Biochemist: The antibody Fv covers a largely acidic surface of helix, strand and loop on a DUF6894 domain-containing protein from Methylobacterium.

The target sequence, possibly one domain of the protein, is: MASNFYFDLRGSRTVIIDQEGIVAKDLNEAIVEALAALREMRASGELDEFGDGWKLAIRDDKGVVQKAFSIW

The starting Fv is: VH: QVQLVQSGAEVKKPGSSVKVSCKASGGTFLGYAMHWVRQAPGQGLEYLGYIMPRFDYTNYNEKFKGRVTITADKSTSTAYMELSSLRSEDTAVYYCARDTYEVDGTLTDYWGQGTMVTVSS VL: DVVMTQSPLSLPVTLGQPASISCRSSQSLLSRDGDNSLYWFQQRPGQSPRRLIYKASNRDSGVPDRFSGSGSGTDFTLKISRVEAEDVGVYYCMQRVQSPYTFGQGTKLEIK

Folding the sequences together gives this model.
């Protein structure tokens, strides 16, 4: 059953909340989408000013962080 | 195909404000960044800042701190750049721009047509 | 701010000949993933800018292969192997390693 997932940018003291989210059938599909988003953001240079401690976190529709990736 | 269409030219008095719109069509508006760049007549390019509409997250060139506000309206796929306390040196063409990812894994960019803002007394 | 310095600022070129534009940054443009956060733009007369090269050496979609970028760290070059009439315009380098993003002064390419 499809549900909403959110891709937040999380630093040590700051969280930048994904306002839109995506619909995915499960966490595995959400992970694929999150890694694609990271690749695009790295390539465009959008992440270049964010530090090494930042992560892209996959948050489910209950607000639980299920997975997180270092943006670098 | 992505297209960025900007609002029309404006003539403003010093001390006033201008708000330039940039409507995106084709592709996704909730991509990661919309950039704003300006070019004074006969001059080079100067970066103003960006918004990541997905996150409602902005980053501004400190040179414009307190005078520039960048926003987005997701329902109309439109980004806005507002510059306040206008001065004659703010006379420029203002551009919006964004990157998109092509199917073959390469990037391309798209630019609006530019909006001439003239500040004169 | 990262200062971007282009040379030459004016580049008259004979049609069909190569052209080379240098860009130097006041600090390294290497990002954390090892890519150089250096971009090249072309602005033809009366037009909006268009990116030619991203991450120092990658051509944007639809950019002719006569355009190439090279360099690393603080020294970068845009080359045009054979200049054509439509290449007339101003060329800018830009960095995105640090806010505020900054451009070089521009190099005006003209046909002699």
């Amino acid at each position: 059953m499809a549900s909403n997932f959110y891709f937040d940018l999380r630093g040590s003291r700051t969280v930048i909340i994904d306002q839109e989210g995506i619909v995915a059938k499960d966490l595995n599909e959400a992970i694929v989408e999150a890694l694609a988003a990271l690749r695009e953001m790295r390539a465009s240079g959008e992440l270049d000013e964010f530090g090494d401690g930042w992560k892209l976190a996959i948050r489910d529709d209950k607000g639980v962080v299920q997975k997180a990736f270092s943006i670098w | 195909q992505v297209q960025l269409v900007q609002s029309g030219a404006e003539v403003k008095k010093p001390g006033s404000s201008v708000k330039v719109s940039c409507k995106a069509s084709g592709g996704t508006f909730l991509g990661y960044a919309m950039h704003w760049v300006r070019q004074a007549p006969g001059q080079g390019l100067e970066y103003l800042g960006y918004i990541m509409p997905r996150f409602d997250y902005t980053n501004y060139n400190e040179k414009f701190k307190g005078r520039v506000t960048i926003t987005a309206d997701k329902s109309t796929s439109t980004a806005y750049m507002e510059l306040s306390s206008l001065r004659s040196e703010d006379t420029a063409v203002y551009y919006c721009a964004r990157d998109t990812y092509e199917v073959d894994g390469t990037l391309t960019d798209y630019w609006g047509q530019g909006t001439m803002v003239t500040v004169s007394s | 701010d990262v200062v971007m310095t282009q040379s030459p600022l004016s580049l008259p070129v004979t049609l069909g000949q190569p052209a080379s534009i240098s860009c130097r940054s006041s600090q390294s443009l290497l990002s954390r993933d090892g890519d150089n956060s250096l971009y090249w733009f072309q602005q033809r007369p009366g037009q909006s800018p268009r990116r030619l090269i991203y991450k120092a050496s990658n051509r944007d979609s639809g950019v002719p292969d006569r355009f190439s970028g090279s360099g690393s760290g603080t020294d970068f070059t845009l080359k045009i192997s054979r200049v054509e009439a439509e290449d007339v315009g101003v060329y800018y380098c830009m960095q995105r390693v640090q806010s505020p993003y900054t451009f070089g002064q521009g190099t005006k390419l003209e046909i002699k």

How should I read the comparisons?

Structural biologist: Structures and binding outcomes alike are a model's predictions, not measurements. Each step mutates the incumbent, the best design so far, and is judged against it. Antibody residues are marked heavy or light and numbered sequentially along each chain; all others are the target's.

Biochemist: What does heavy Gly31Lys do?

Structural biologist: The glycine, in CDR-H1, has no lasting contact with the target. The mutant outperforms the start in silico and becomes the incumbent. The lysine forms a salt bridge with Glu40, and heavy Lys74 in the framework gains one with Glu20, though heavy Tyr32 loses Ala37 and Met41. Positive charge probably suits this acidic patch.

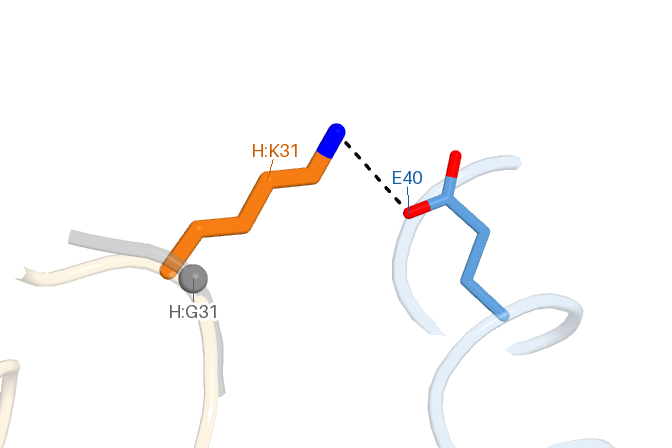
Heavy Gly31Lys is shown with the old residue in gray, the new in orange and target Glu40 in blue. Each close-up shows one of several predicted models, with close polar atoms joined by dashes; some don't hold up in repeat predictions, and the text doesn't count them.

Biochemist: What about heavy Tyr50Lys with heavy Asp99Glu?

Structural biologist: The CDR-H2 tyrosine lies against Glu49 and hydrogen-bonds to it, while the CDR-H3 aspartate grazes Ser44. Predicted binding is about the same, so the incumbent stays. Lysine forms a salt bridge with Glu49 and a hydrogen bond to the Glu46 backbone, but the glutamate, resting on Ser44, comes near Glu46's negative charge. The effects may cancel.

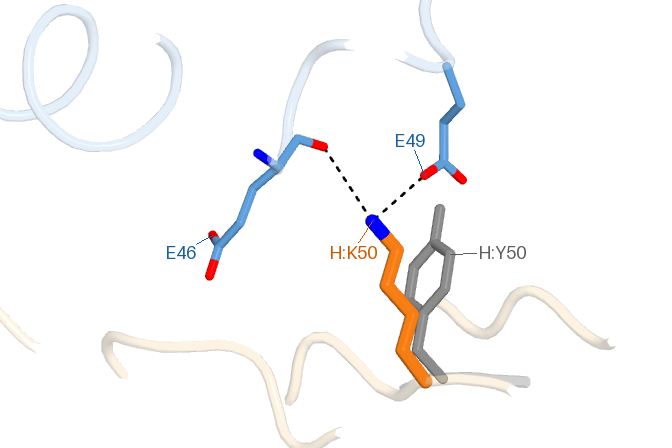
Heavy Tyr50Lys is shown with target Glu46 and Glu49.

Biochemist: And heavy Tyr50Phe?

Structural biologist: That removes the hydroxyl bonded to Glu49, and the design is less likely to bind, by the model. The ring still meets Glu49, but its hydrogen bond is gone, as is the one from light Tyr101. This carboxylate seems to need polar partners.

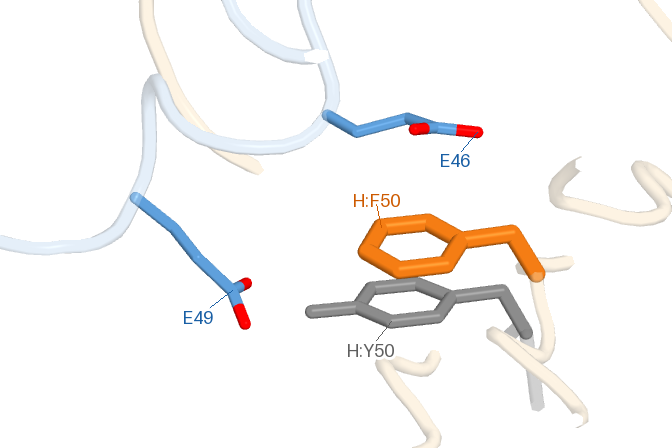
Heavy Tyr50Phe appears with target Glu46 and Glu49.

Biochemist: How does heavy Ala33Tyr fare?

Structural biologist: This CDR-H1 alanine nestles against Glu46 and hydrogen-bonds to it through its own backbone. The mutation is predicted to destabilize the complex. Tyrosine bonds to the Glu46 backbone instead, heavy Asp99 ends up near Glu46's like charge, and heavy Tyr57 loses Phe50. The ring may be too bulky here.

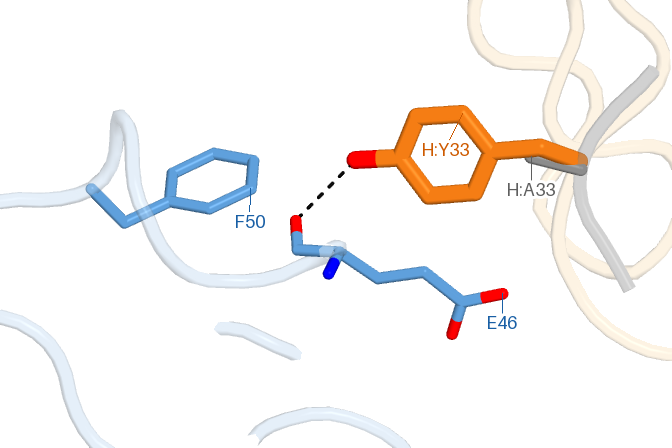
Heavy Ala33Tyr is drawn with target Glu46 and Phe50.

Biochemist: What happens with heavy Met52Tyr and heavy Leu107Asn?

Structural biologist: The methionine in CDR-H2 only brushes Met41, and the leucine in CDR-H3 rests on Ser44. The pair underperforms heavily in silico. The model cannot place the antibody reliably, so contacts offer no explanation, and neither mutation can be singled out.

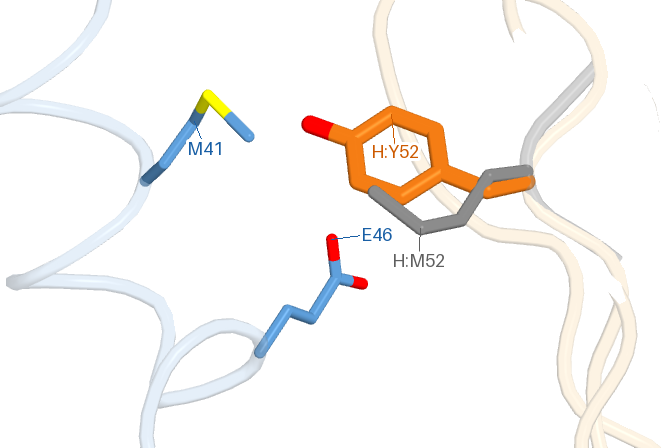
Heavy Met52Tyr is shown with target Met41 and Glu46.

Biochemist: And heavy Tyr50Asn?

Structural biologist: This replaces the tyrosine bonded to Glu49 with a smaller polar residue. It underperforms the incumbent in silico. Asparagine keeps no consistent target contact, probably because it is too short. The position appears to need reach as well as a hydrogen-bond donor, and tyrosine and lysine both offer that.

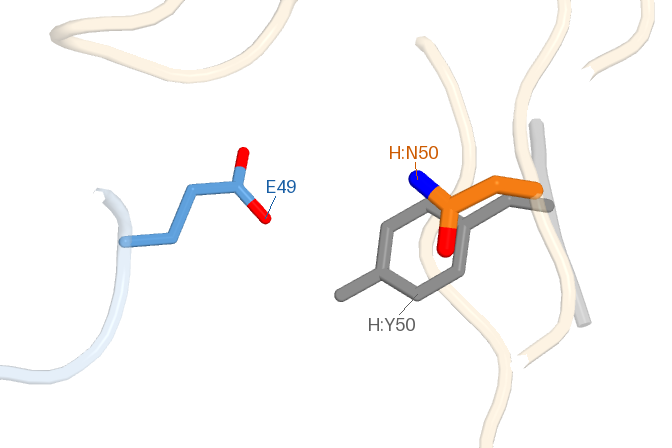
Heavy Tyr50Asn appears with target Glu49.

Biochemist: What does heavy Phe55Ile change?

Structural biologist: The CDR-H2 phenylalanine lies across Leu9, Ile16 and Asp18. By the model, the mutant is far less likely to bind. No dependable binding geometry emerges, so I can only infer that a smaller, branched side chain cannot cover this partly hydrophobic patch as the flat ring does.

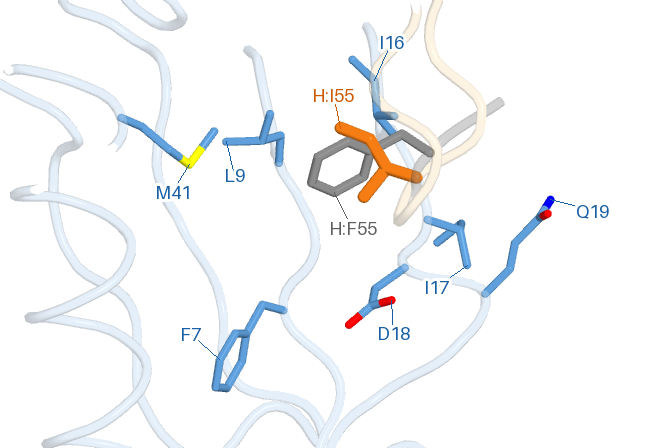
Heavy Phe55Ile is drawn with target residues including Leu9, Ile16, Asp18 and Met41.

Biochemist: And next door, heavy Arg54Tyr?

Structural biologist: The arginine lies against Asp18 in a salt bridge, and its backbone hydrogen-bonds to that of Gln19. The prediction is a strongly destabilized complex. Its arrangement is too uncertain to read new contacts, but losing the charge pair is a plausible cause.

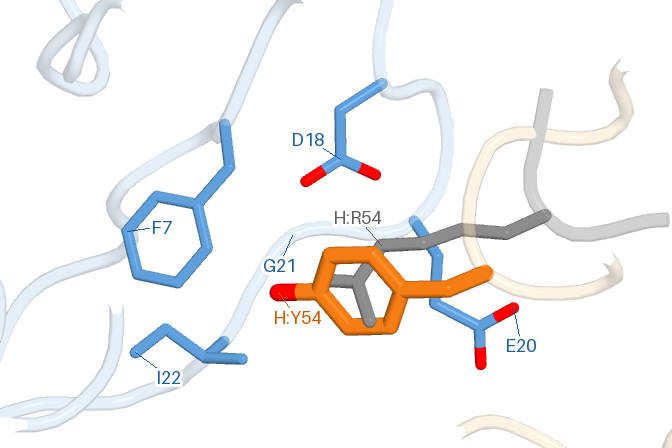
Heavy Arg54Tyr is shown with target residues including Phe7, Asp18 and Glu20.

Biochemist: How about heavy Asn59Asp with heavy Leu107Phe?

Structural biologist: The CDR-H2 asparagine hydrogen-bonds to Glu49, and the leucine touches Ser44. This step underperforms by a wide margin in silico. Phenylalanine contacts Ala43 and Ser44, while aspartate puts a negative charge beside Glu49. Trading a hydrogen bond for repulsion looks costly, although the larger ring could contribute too.

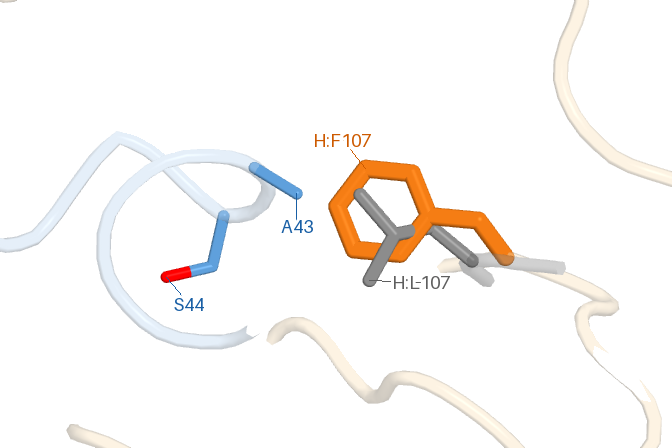
Heavy Leu107Phe appears with target Ala43 and Ser44.

Biochemist: What of heavy Tyr101Lys with light Ser99Glu?

Structural biologist: The CDR-H3 tyrosine leans on Glu40, and the CDR-L3 serine just reaches Glu49. Binding becomes much less likely, by the model, which settles on no clear placement. Losing the ring or adding an acid near Glu49 could be responsible, but there are no contacts to decide it.

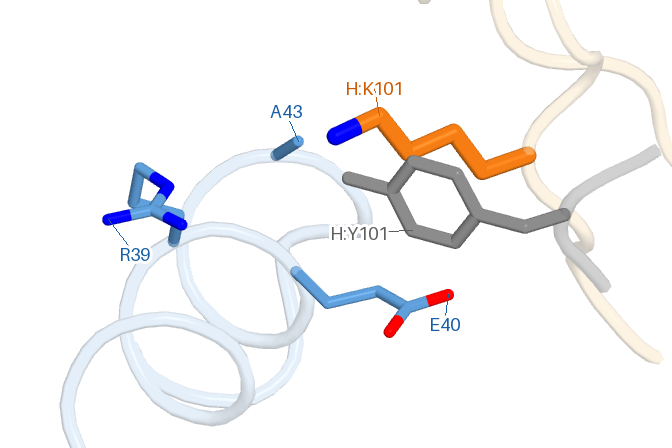
Heavy Tyr101Lys is drawn with target Arg39, Glu40 and Ala43.

Biochemist: And heavy Lys31Tyr with light Asp33Phe?

Structural biologist: The lysine pairs with Glu40, while the aspartate, in CDR-L1, sits against Trp72. Together the mutations are predicted to destabilize the complex greatly. Phenylalanine spreads over Arg42, Leu47, Ile71 and Trp72, but tyrosine merely skims Glu46. The added hydrophobic contact may not repay the lost salt bridge, or may itself disturb the fit.

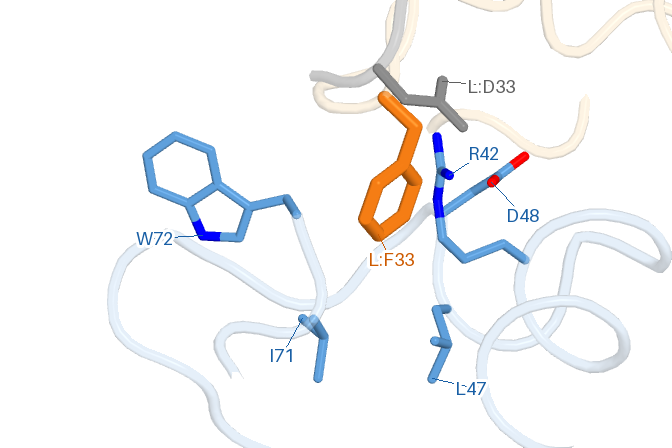
Light Asp33Phe is shown with target Arg42, Leu47, Asp48, Ile71 and Trp72.

Biochemist: What comes of heavy Met52Trp with light Arg32Gly?

Structural biologist: The methionine has only its faint contact with Met41. The CDR-L1 arginine lies along Gly51, Asp52 and Trp72, forming a salt bridge with Asp52. This design greatly outperforms the incumbent in silico and replaces it. Tryptophan spans Leu9, Met41 and Glu46, and heavy Phe55 now reaches Met41 too, while the glycine hardly meets Asp52 and Trp72. Filling the space around Leu9 and Met41 plausibly outweighs the lost salt bridge, though the mutations are not tested apart.

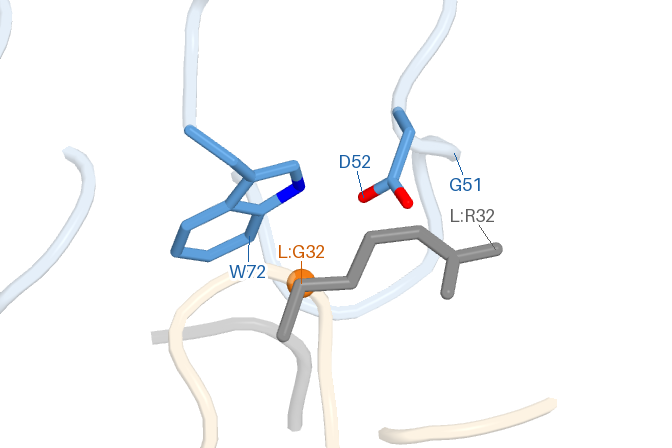
Light Arg32Gly appears with target Gly51, Asp52 and Trp72.

Biochemist: How do heavy Trp52Phe and light Lys55Tyr compare with that?

Structural biologist: The tryptophan covers Leu9, Met41 and Glu46; the CDR-L2 lysine bonds to the Arg42 backbone and pairs with Asp48. In silico, the double mutant underperforms sharply. Phenylalanine keeps Met41 and Glu46 but misses Leu9. Tyrosine retains the Arg42 bond, touches Ala43 and hydrogen-bonds to Asp48, without the charge. Either the smaller ring or the missing salt bridge could matter.

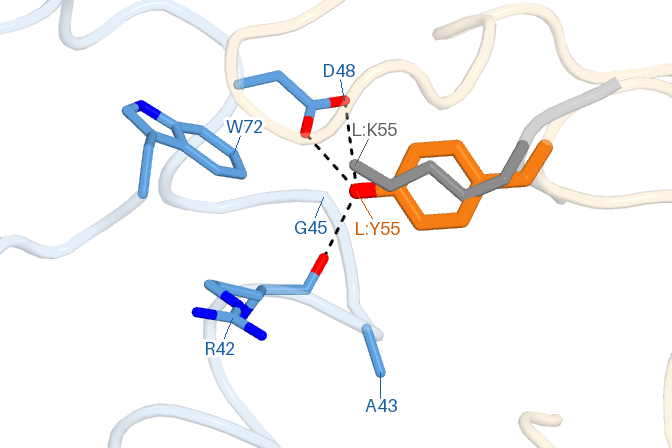
Light Lys55Tyr is drawn with target residues including Arg42, Ala43 and Asp48.

Biochemist: What about heavy Tyr50Lys with light Ser37Asp?

Structural biologist: The tyrosine hydrogen-bonds to Glu49, and the CDR-L1 serine to Asp48. The model makes this variant less likely to bind. Lysine forms salt bridges with Glu46 and Glu49, but aspartate presses a like charge against Asp48, and heavy Trp52 loses Leu9. Since the lysine was tolerated earlier, albeit in another setting, I suspect the aspartate.

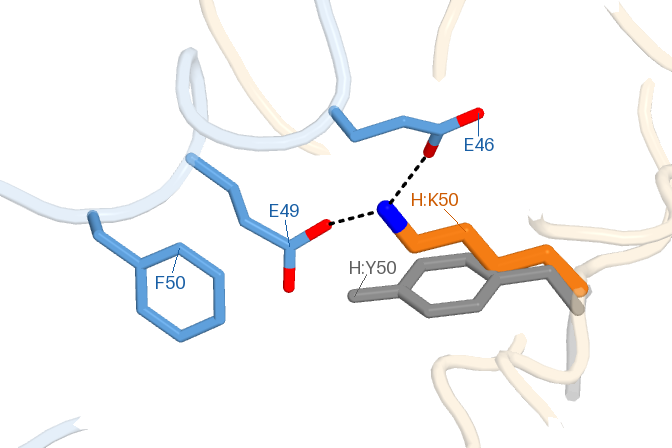
Heavy Tyr50Lys is shown with target Glu46, Glu49 and Phe50.

Biochemist: And heavy Trp52Val alone?

Structural biologist: It exchanges the ring lying on Leu9, Met41 and Glu46 for a small hydrophobic group. A large destabilization is predicted. Valine makes no persistent target contact, and heavy Phe55 loses Met41. This single change shows that the incumbent relies on the tryptophan in the model, probably for its size and reach.

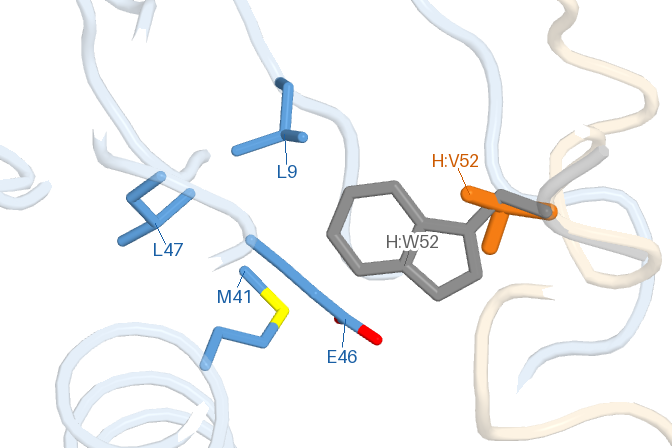
Heavy Trp52Val appears with target Leu9, Met41, Glu46 and Leu47.

Biochemist: What do heavy Tyr57Leu and light Gly32Ser do?

Structural biologist: The CDR-H2 tyrosine rests on Ile16, and the glycine is only marginally in touch with Asp52 and Trp72. The result is far less likely to bind, by the model. Leucine still meets Ile16 and serine gains a hydrogen bond to Asp52, so the local contacts explain little. Elsewhere heavy Trp52 loses Leu9, while heavy Asp99 and light Arg96 both come near Glu46, suggesting a shifted fit.

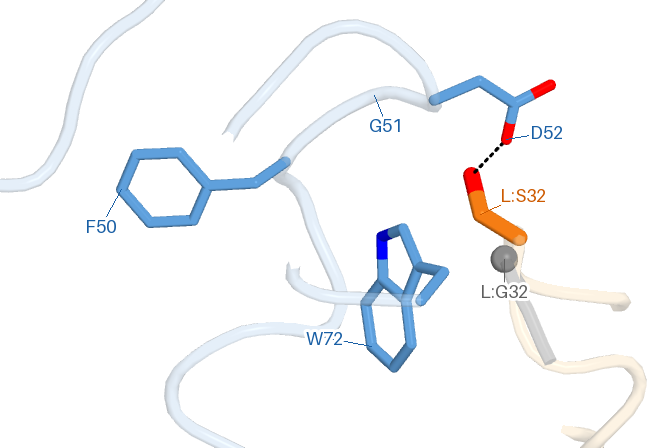
Light Gly32Ser is drawn with target Phe50, Gly51, Asp52 and Trp72.

Biochemist: And light Asp33Asn?

Structural biologist: The aspartate lies against Trp72. The mutant performs about level in silico, and the incumbent is kept. Asparagine makes the same contact, so the charge seems unimportant here.

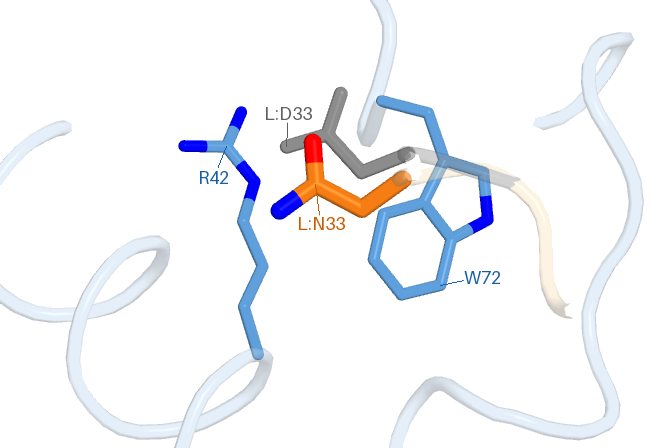
Light Asp33Asn is shown with target Arg42 and Trp72.

Biochemist: How about heavy Leu30Ser with light Ser31Leu?

Structural biologist: The CDR-H1 leucine sits against Glu20, while the CDR-L1 serine scarcely reaches Asp48 and Trp72. The pair is predicted to stabilize the complex and is carried forward. The new heavy serine hydrogen-bonds to Glu20, the new light leucine settles against Asp48 and Trp72, and light Arg96 gains a backbone hydrogen bond with Glu49. A hydroxyl suits a carboxylate and leucine suits an indole ring, so either or both may help.

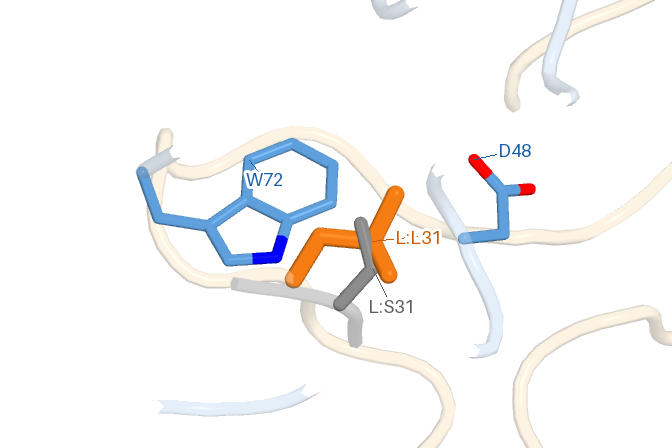
Light Ser31Leu appears with target Asp48 and Trp72.

Biochemist: Which design comes out best overall?

Structural biologist: That one, which far outperforms the start in silico and has a confidently predicted interface. It carries heavy Leu30Ser, heavy Gly31Lys, heavy Met52Trp, light Ser31Leu and light Arg32Gly.

Its sequence is: VH: QVQLVQSGAEVKKPGSSVKVSCKASGGTFSKYAMHWVRQAPGQGLEYLGYIWPRFDYTNYNEKFKGRVTITADKSTSTAYMELSSLRSEDTAVYYCARDTYEVDGTLTDYWGQGTMVTVSS VL: DVVMTQSPLSLPVTLGQPASISCRSSQSLLLGDGDNSLYWFQQRPGQSPRRLIYKASNRDSGVPDRFSGSGSGTDFTLKISRVEAEDVGVYYCMQRVQSPYTFGQGTKLEIK

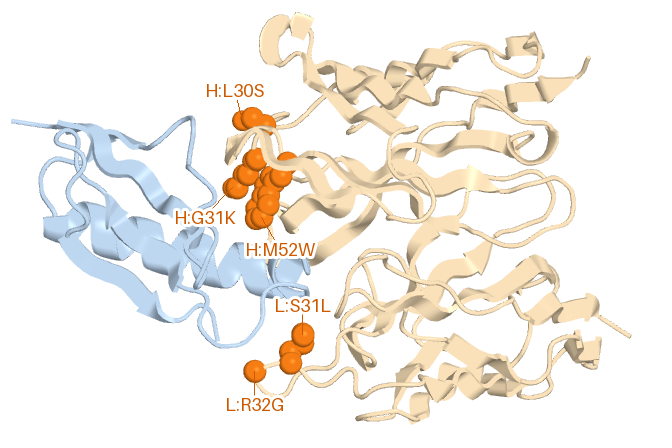
The whole final complex shows the target in pale blue and the antibody in pale orange, with side chains that differ from the start as orange spheres.

Biochemist: So what does this target want from a binder?

Structural biologist: The predictions favor large aromatic rings over Leu9, Ile16 and Met41, specifically heavy Trp52 and heavy Phe55, probably with heavy Tyr57 alongside. Around them, the target's acids are best met by positive charges or hydrogen-bond donors: heavy Lys31 for Glu40, heavy Arg54 for Asp18, and a long donor such as heavy Tyr50 for Glu49.

Paired mutations give less certain support to heavy Asn59 at Glu49, heavy Ser30 at Glu20, light Ser37 and light Lys55 at Asp48, and light Leu31 against Trp72. The predictions argue against a bulky replacement for heavy Ala33, smaller side chains in the aromatic cluster, stripping the carboxylates of their partners at heavy positions 50 and 54 and, more tentatively, new acids beside Asp48 or Glu49.